# Substitutions in a nanobody designed against an actinomycete HIT family protein

The target is a HIT family protein from Actinomycetes.

Target sequence: MSGRTPVTVVAETDAVLAFEHTHPSHPVHIVVMPKQHTPSLVDLGEGGDALLLKVLTVARDVAARVQEEHGAARVTANLGSYQESEHLHIHVTYGHQLESA

Starting nanobody (VHH), numbered sequentially along the chain: QVQLQESGGGLVQPGGSLRLSCAASGDFSTISKVGWYRQAPGHQRELVAVKASRLFTEYTESVKGRFTISRDNARKMVYLQMNSLKPEDTAVYYCNAVLILVDPYGVYTYDYWGQGTQVTVSS

In silico complex, binder last:
Amino acid sequence: MSGRTPVTVVAETDAVLAFEHTHPSHPVHIVVMPKQHTPSLVDLGEGGDALLLKVLTVARDVAARVQEEHGAARVTANLGSYQESEHLHIHVTYGHQLESA
Amino acid sequence: QVQLQESGGGLVQPGGSLRLSCAASGDFSTISKVGWYRQAPGHQRELVAVKASRLFTEYTESVKGRFTISRDNARKMVYLQMNSLKPEDTAVYYCNAVLILVDPYGVYTYDYWGQGTQVTVSS
């Protein structure tokens, strides 16, 4: 409840959610994440490599759609001090970084 | 909290059309996706259509090209336009709204359902 934010869904499977970032850093900014808690790209928790593959499969499909529509896409996973969340986020972005307020 | 109420079902001849409506009350603006499901006697409830955004609209194969889902946020309405109806479309149709929340630790999904409306396509 507190700290939980409604999202706009771009794609969804049983294990994976893709949605528009609620505070985007780029004109196109989609997040792909597992539904099961997964600390990071290098700490996959109980879901392991099988869950990661499912996440990356959705991320690949999302990135392909962004590339088709805009001509390019960047796929990023953050680690350590770059990671703002305790849960794996794969970012699919396009365009110039937006000015922060 | 969202409450859903369907209308527009009824009896129609093959080839006919119906428009199902789903009125929402409560906090509809935060709903992540809306959908229509149907259940025929002796079958499991199956997806008919789901809409989350302009880029995410899906239909079950048997209704593609015949049915159209739409959402009107200002009126808090979800619609299903059903054209070229066939006897196999006979079922109870349910409106669905899904609230999807995220936080730093995960994804949280809440489903809301209407009571259903009967669509009967007789030969």

All structures and binding outcomes here are computed predictions, and none has been tested by experiment.

1. The variant carrying P104T, in CDR3, is predicted to bind about as tightly as the starting design, which remains the incumbent. Pro104 makes backbone hydrogen bonds with the target's Ser85 and His87, and threonine keeps these while also bonding to the backbone of Glu86. Because these contacts run through the binder's main chain, they probably depend little on the proline ring.

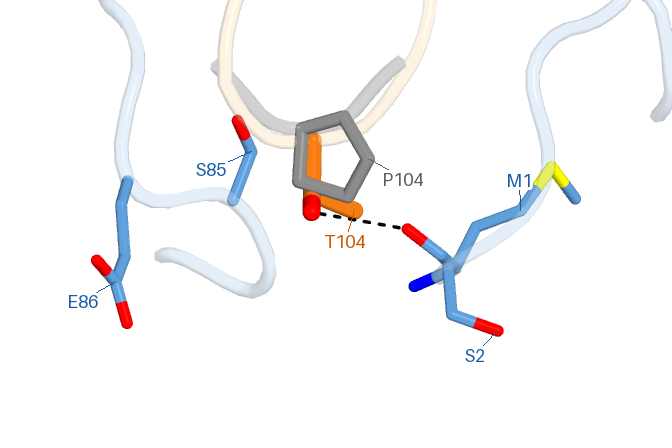
P104T, with the old side chain in gray, the new one in orange, and target residues Met1, Ser2, Ser85 and Glu86 in blue. Here and below, any dashes link polar atoms that lie close in one sampled model; a bond that most other predictions lack is treated as absent in the text.

2. S32P in CDR1 and Y108N in CDR3 together weaken predicted binding. In the incumbent, Ser32 hydrogen-bonds to the backbone of target Val7, and Tyr108 rests against target Arg4. The variant cannot be placed reliably on the target, so its contacts are unknown. Proline lacks the serine hydroxyl and asparagine lacks the aromatic face, and either loss could be responsible.

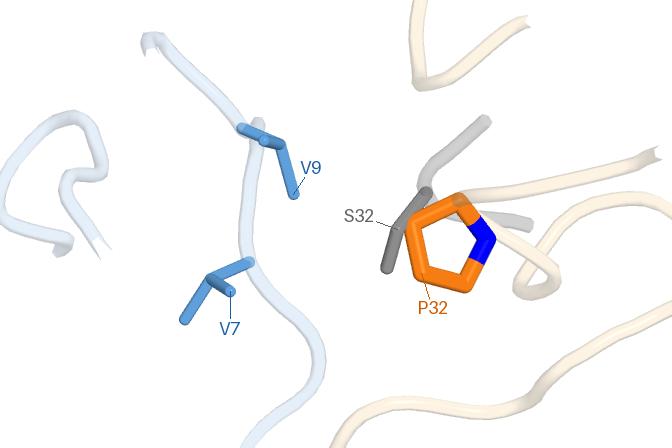
S32P beside target residues Val7 and Val9.

3. With S32W alone, the nanobody is predicted to bind more weakly. Again no dependable model of the complex emerges, but here the cost can be assigned to position 32. Tryptophan probably cannot reproduce the short hydrogen bond from serine to the target's Val7 backbone, and its indole may be too large to fit so near the target's main chain.

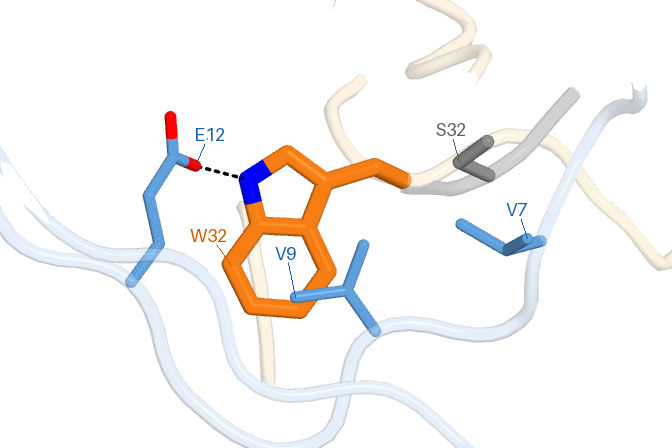
S32W with target residues Val7, Val9 and Glu12.

4. A variant combining S53G in CDR2 with Y108P is predicted to bind far more weakly. Ser53 only grazes target Thr8 and Val9, whereas Tyr108 lies against target Arg4. The new binding geometry is uncertain. Proline removes the aromatic ring and may distort CDR3, while glycine may loosen CDR2, and these effects cannot be separated.

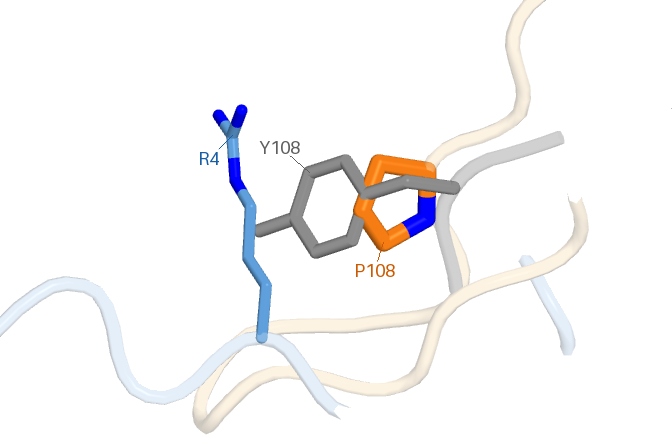
Y108P next to target residue Arg4.

5. The CDR3 substitutions I100L and Y108D give weaker predicted binding. Ile100 pairs its backbone with that of target Val7 and packs against Val7 and Leu17; the variant has no trustworthy pose for comparison. A β-branched side chain may support that extended backbone better than leucine does. Aspartate at 108 could in principle attract target Arg4, but it gives up the ring that lay against it.

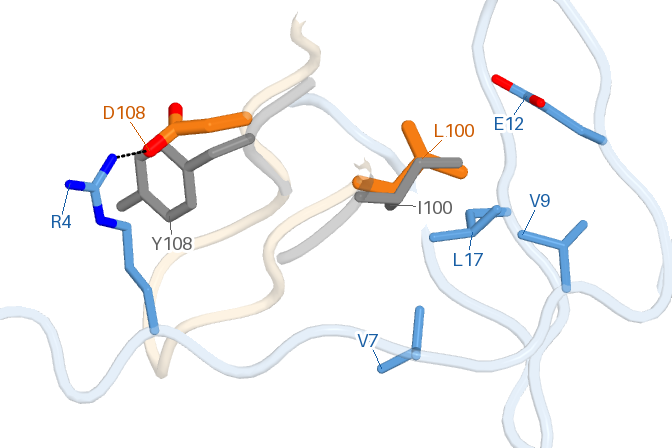
I100L and Y108D among target residues Arg4, Val7, Val9, Glu12 and Leu17.

6. E58T and T109P leave predicted binding essentially unchanged, and the incumbent stays. Neither position, in CDR2 and CDR3 respectively, touches the target consistently before or after substitution, which probably explains the tolerance. The backbone hydrogen bond from binder Pro104 to target Ser85 disappears without evident cost.

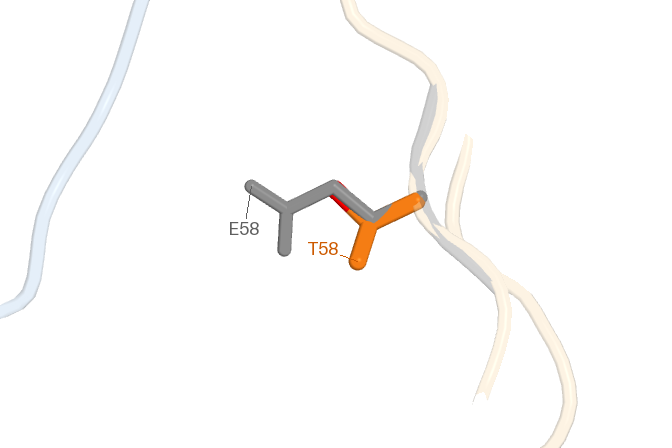
E58T, with the old binder laid onto the new pose and no target residue near enough to draw.

7. When S32V is paired with Y105K, the nanobody is predicted to bind far more weakly. Valine has no hydroxyl to offer the target's Val7 backbone, and lysine replaces a ring that packed against target Glu86. Although lysine complements that glutamate in charge, the complex is too uncertain to show any pairing. The result fits the earlier losses at Ser32, though Y105K may contribute.

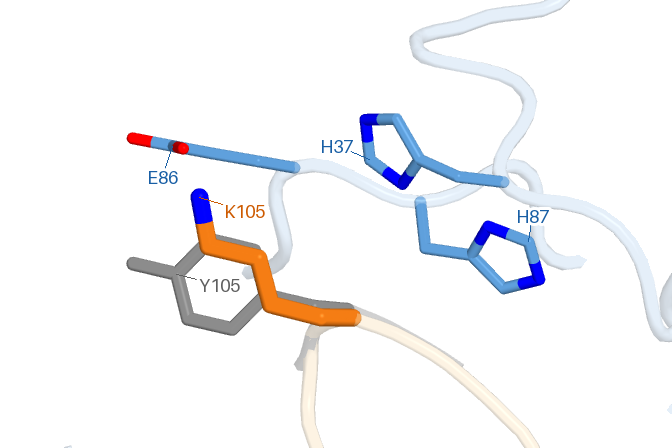
Y105K near target residues His37, Glu86 and His87.

8. S32M with V107M also produces a large drop in predicted binding. In the incumbent, Val107 sits against the target's Leu17, Met33 and Lys35, and no credible arrangement is found for the variant. A long, flexible methionine may fit that patch poorly, but the loss of the Ser32 hydroxyl is an equally plausible cause.

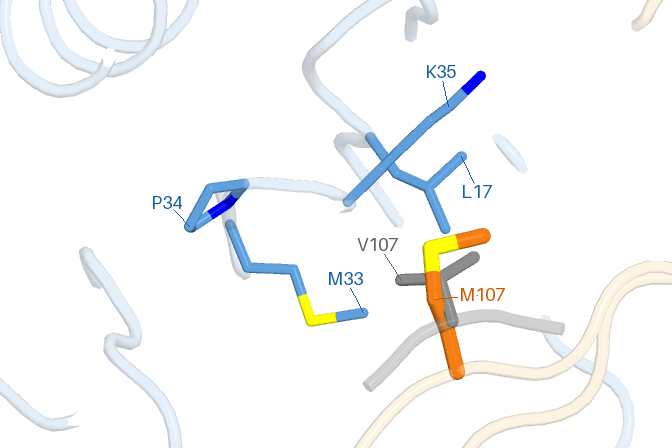
V107M with target residues Leu17, Met33, Pro34 and Lys35.

9. The variant with L101W and P104N is predicted to bind more tightly and becomes the incumbent. Leu101 lay along target Arg4, Thr5 and Pro6, whereas tryptophan touches only Arg4. Asn104 keeps the backbone bonds to target Ser85 and His87 and also bonds to Glu86, as threonine did without benefit. In CDR2, Ser53 gains a hydrogen bond to the target's Val9 backbone, and Phe56 reaches target Ala11 and Glu12. Meanwhile, binder Val102 loses its hold on target Thr5 and Val7, and binder Asp103 stops packing against Arg4. These mixed changes do not clearly explain the gain.

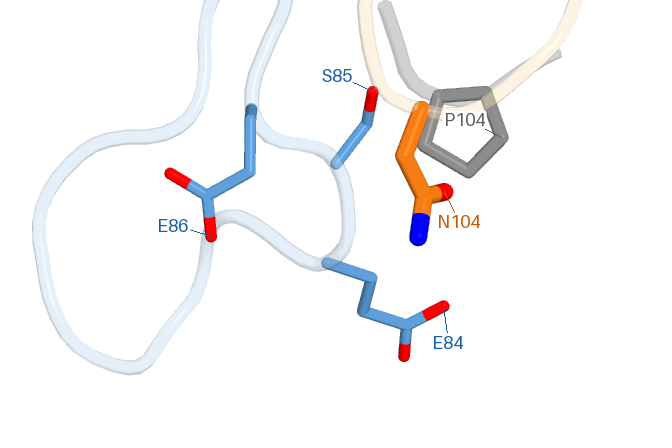
P104N beside target residues Glu84, Ser85 and Glu86.

10. Adding Y105M and V107T to the new incumbent makes predicted binding far weaker. Tyr105 packed against target His37 and Glu86 and made a backbone hydrogen bond to His37; methionine retains only the His37 packing. Thr107 touches the same target residues as valine but brings a hydroxyl next to the nonpolar Leu17 and Met33. Burying that polar group may be costly, as may losing the tyrosine contacts.

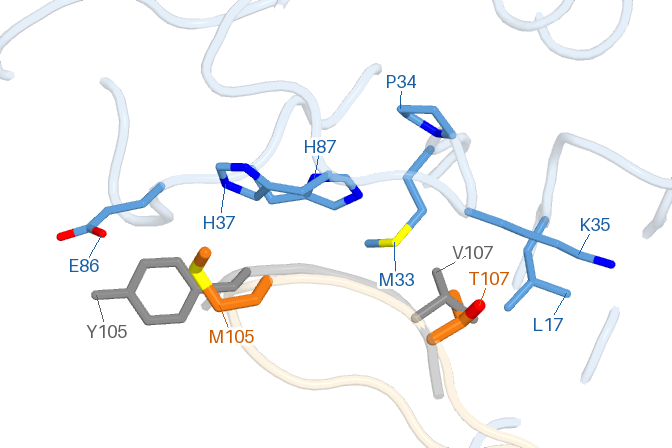
V107T and Y105M with target residues including Leu17, Met33, Lys35, His37 and Glu86.

11. L55W, together with the reversion W101L, is predicted to tighten binding, and both are carried forward. Leu55 only brushed target Val10 and Arg65. Tryptophan packs against both and against target Ile30, hydrogen-bonds to Glu20, and bonds through its backbone to Arg65. The restored Leu101 again covers target Arg4 to Pro6, and binder Val102 recovers its backbone bond to Thr5. The indole seems to fill space that leucine left empty, though the recovered CDR3 contacts may share the credit.

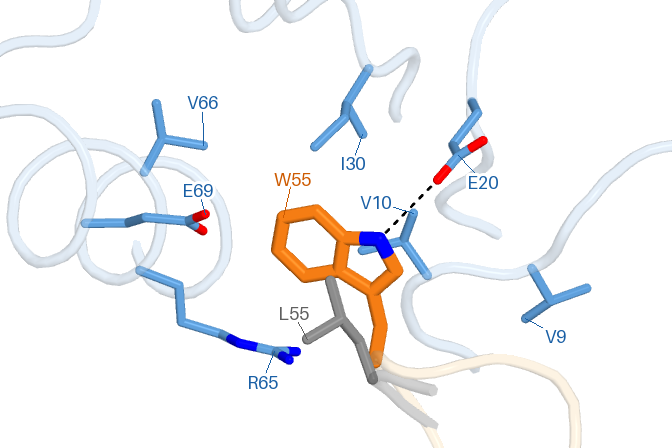
L55W among target residues including Val10, Glu20, Ile30, Arg65 and Glu69.

12. With K33Y in CDR1 and L101F, the variant is predicted to bind more weakly than the incumbent. Lys33 formed a salt bridge with target Glu12, which tyrosine exchanges for a hydrogen bond and for packing against Val9 and Glu12. Phe101 contacts the same target residues as leucine. The lost charge pair is therefore the more visible explanation, although neither substitution is tested alone.

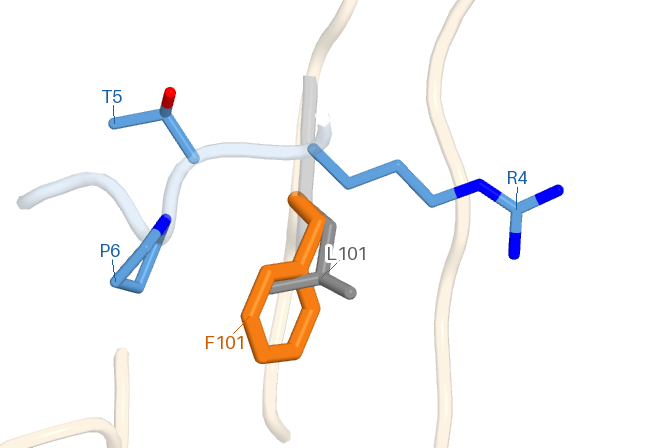
L101F alongside target residues Arg4, Thr5 and Pro6.

13. S53V and V107A together lower predicted affinity. Val53 touches target Thr8 but gives up the serine's hydrogen bond to the Val9 backbone, and Ala107 scarcely reaches target Leu17, Met33 and Lys35. The target's Glu20 gains a salt bridge with binder Arg54 while losing its bond to Trp55. The underfilled patch at 107, the missing bond at 53, or both probably outweigh the new salt bridge.

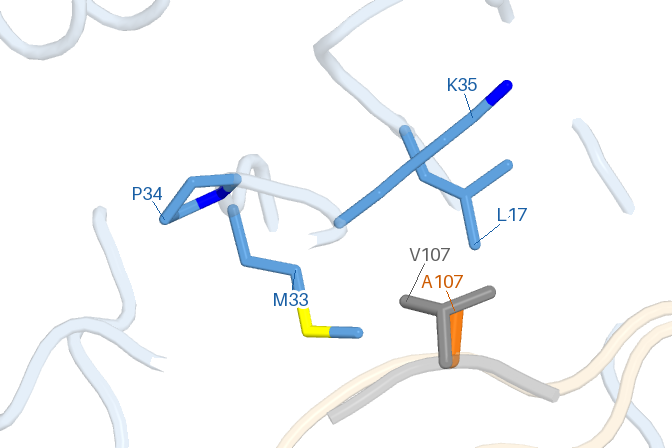
V107A with target residues Leu17, Met33, Pro34 and Lys35.

14. At the same positions, S53A and V107I yield a variant that is predicted to bind more tightly and replaces the incumbent. Ala53 pairs its main chain directly with that of target Val9, and Ile107 keeps the valine's contacts with a larger nonpolar side chain. Binder Arg54 forms the salt bridge with target Glu20 and also packs against Val10 and Ile30. Trp55 loses its hydrogen bonds to target Glu20 and Arg65, and Tyr105 leaves target Glu86. The salt bridge also appeared in the previous variant, so backbone pairing and fuller packing are likelier sources of the gain.

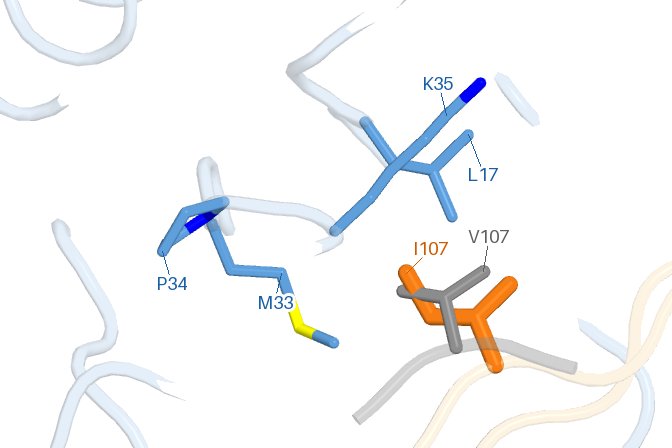
V107I with target residues Leu17, Met33, Pro34 and Lys35.

15. The single CDR3 substitution L99F is predicted to weaken binding greatly. Leu99 packed against target Pro6, whereas phenylalanine makes no lasting contact with the target. The effect extends to CDR2, where Arg54 loses its packing with target Val10 and Ile30, and Phe56 with target Val9. New hydrogen bonds from Trp55 to target Glu69 and from Tyr110 to target Arg4 do not compensate. The rigid ring probably fits poorly and shifts the nanobody on the target.

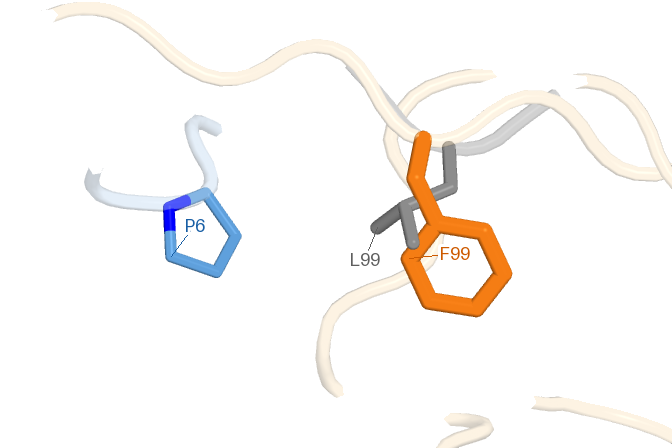
L99F and target residue Pro6.

16. The F56H variant is predicted to bind more weakly. Phe56 spans the target from Val9 to Glu12, but histidine touches only Val10 and Ala11. A smaller, more polar ring appears less suited to this largely nonpolar stretch, and a new contact between binder Val102 and target Met33 does not make up the difference.

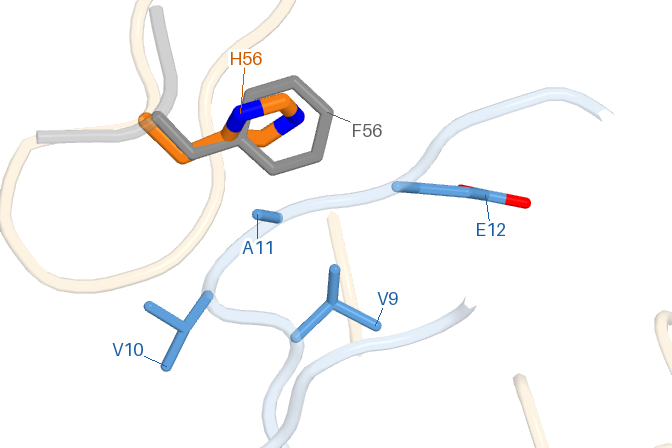
F56H beside target residues Val9, Val10, Ala11 and Glu12.

17. With A52Y in CDR2, the nanobody is predicted to bind more tightly, and the substitution is kept. Alanine touched only target Val9, whereas tyrosine extends along Val9, Val10, Ala11 and Glu12. Binder Ser32 gains a backbone pairing with Val9, Ala53 reaches Val10, and Trp55 moves from target Val62 to Val66. Binder Arg54 and Phe56 give up contact with Val10 and Val9, respectively. The ring probably helps by covering surface that a methyl group could not reach.

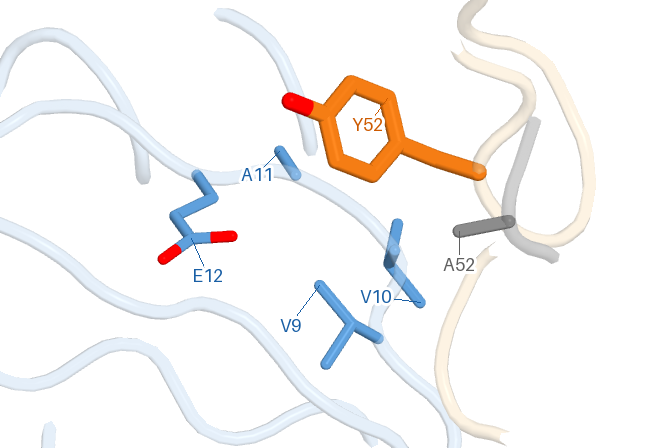
A52Y beside target residues Val9, Val10, Ala11 and Glu12.

This last variant is the best design overall. It carries A52Y, S53A, L55W, P104N and V107I, has a confidently modelled interface, and is predicted to bind far more tightly than the starting nanobody.

Final sequence: QVQLQESGGGLVQPGGSLRLSCAASGDFSTISKVGWYRQAPGHQRELVAVKYARWFTEYTESVKGRFTISRDNARKMVYLQMNSLKPEDTAVYYCNAVLILVDNYGIYTYDYWGQGTQVTVSS

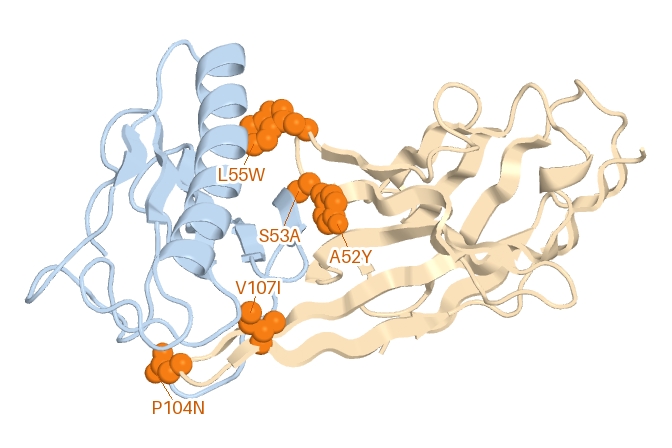
The whole final complex, with the target in pale blue, the binder in pale orange, and the side chains that differ from the start as orange spheres.

The predictions favor a binder that follows the target from Arg4 to Glu12 and hydrogen-bonds to its main chain. Binder Val102 pairs with target Thr5, Ile100 with Val7, and both Ser32 and Ala53 with Val9. Leucines at binder positions 99 and 101 cover target Pro6. Complementary charges hold the ends of the segment: binder Asp103, supported by Tyr108 and Tyr110, meets Arg4, and binder Lys33 meets Glu12.

In CDR2, the predictions favor large aromatic side chains at 52, 55 and 56 around a small residue at 53. These rings cover target Val9 to Glu12, Ile30 and the helix bearing Arg65, while binder Arg54 pairs with target Glu20. At binder position 107, a branched nonpolar side chain such as isoleucine appears best suited to target Leu17 and Met33, although it was only tested in combination. Binder positions 58, 104 and 109 tolerate the substitutions tried, and Asn104 is not among the final interface contacts.

The clearest things to avoid, because each weakens predicted binding alone, are tryptophan at 32, histidine at 56 and especially phenylalanine at 99. Every variant that replaces Ser32 or Tyr108 fares worse, though Tyr108 is never changed by itself. Paired substitutions also argue, less firmly, against removing the charge at 33, replacing Tyr105, or making position 107 small or polar.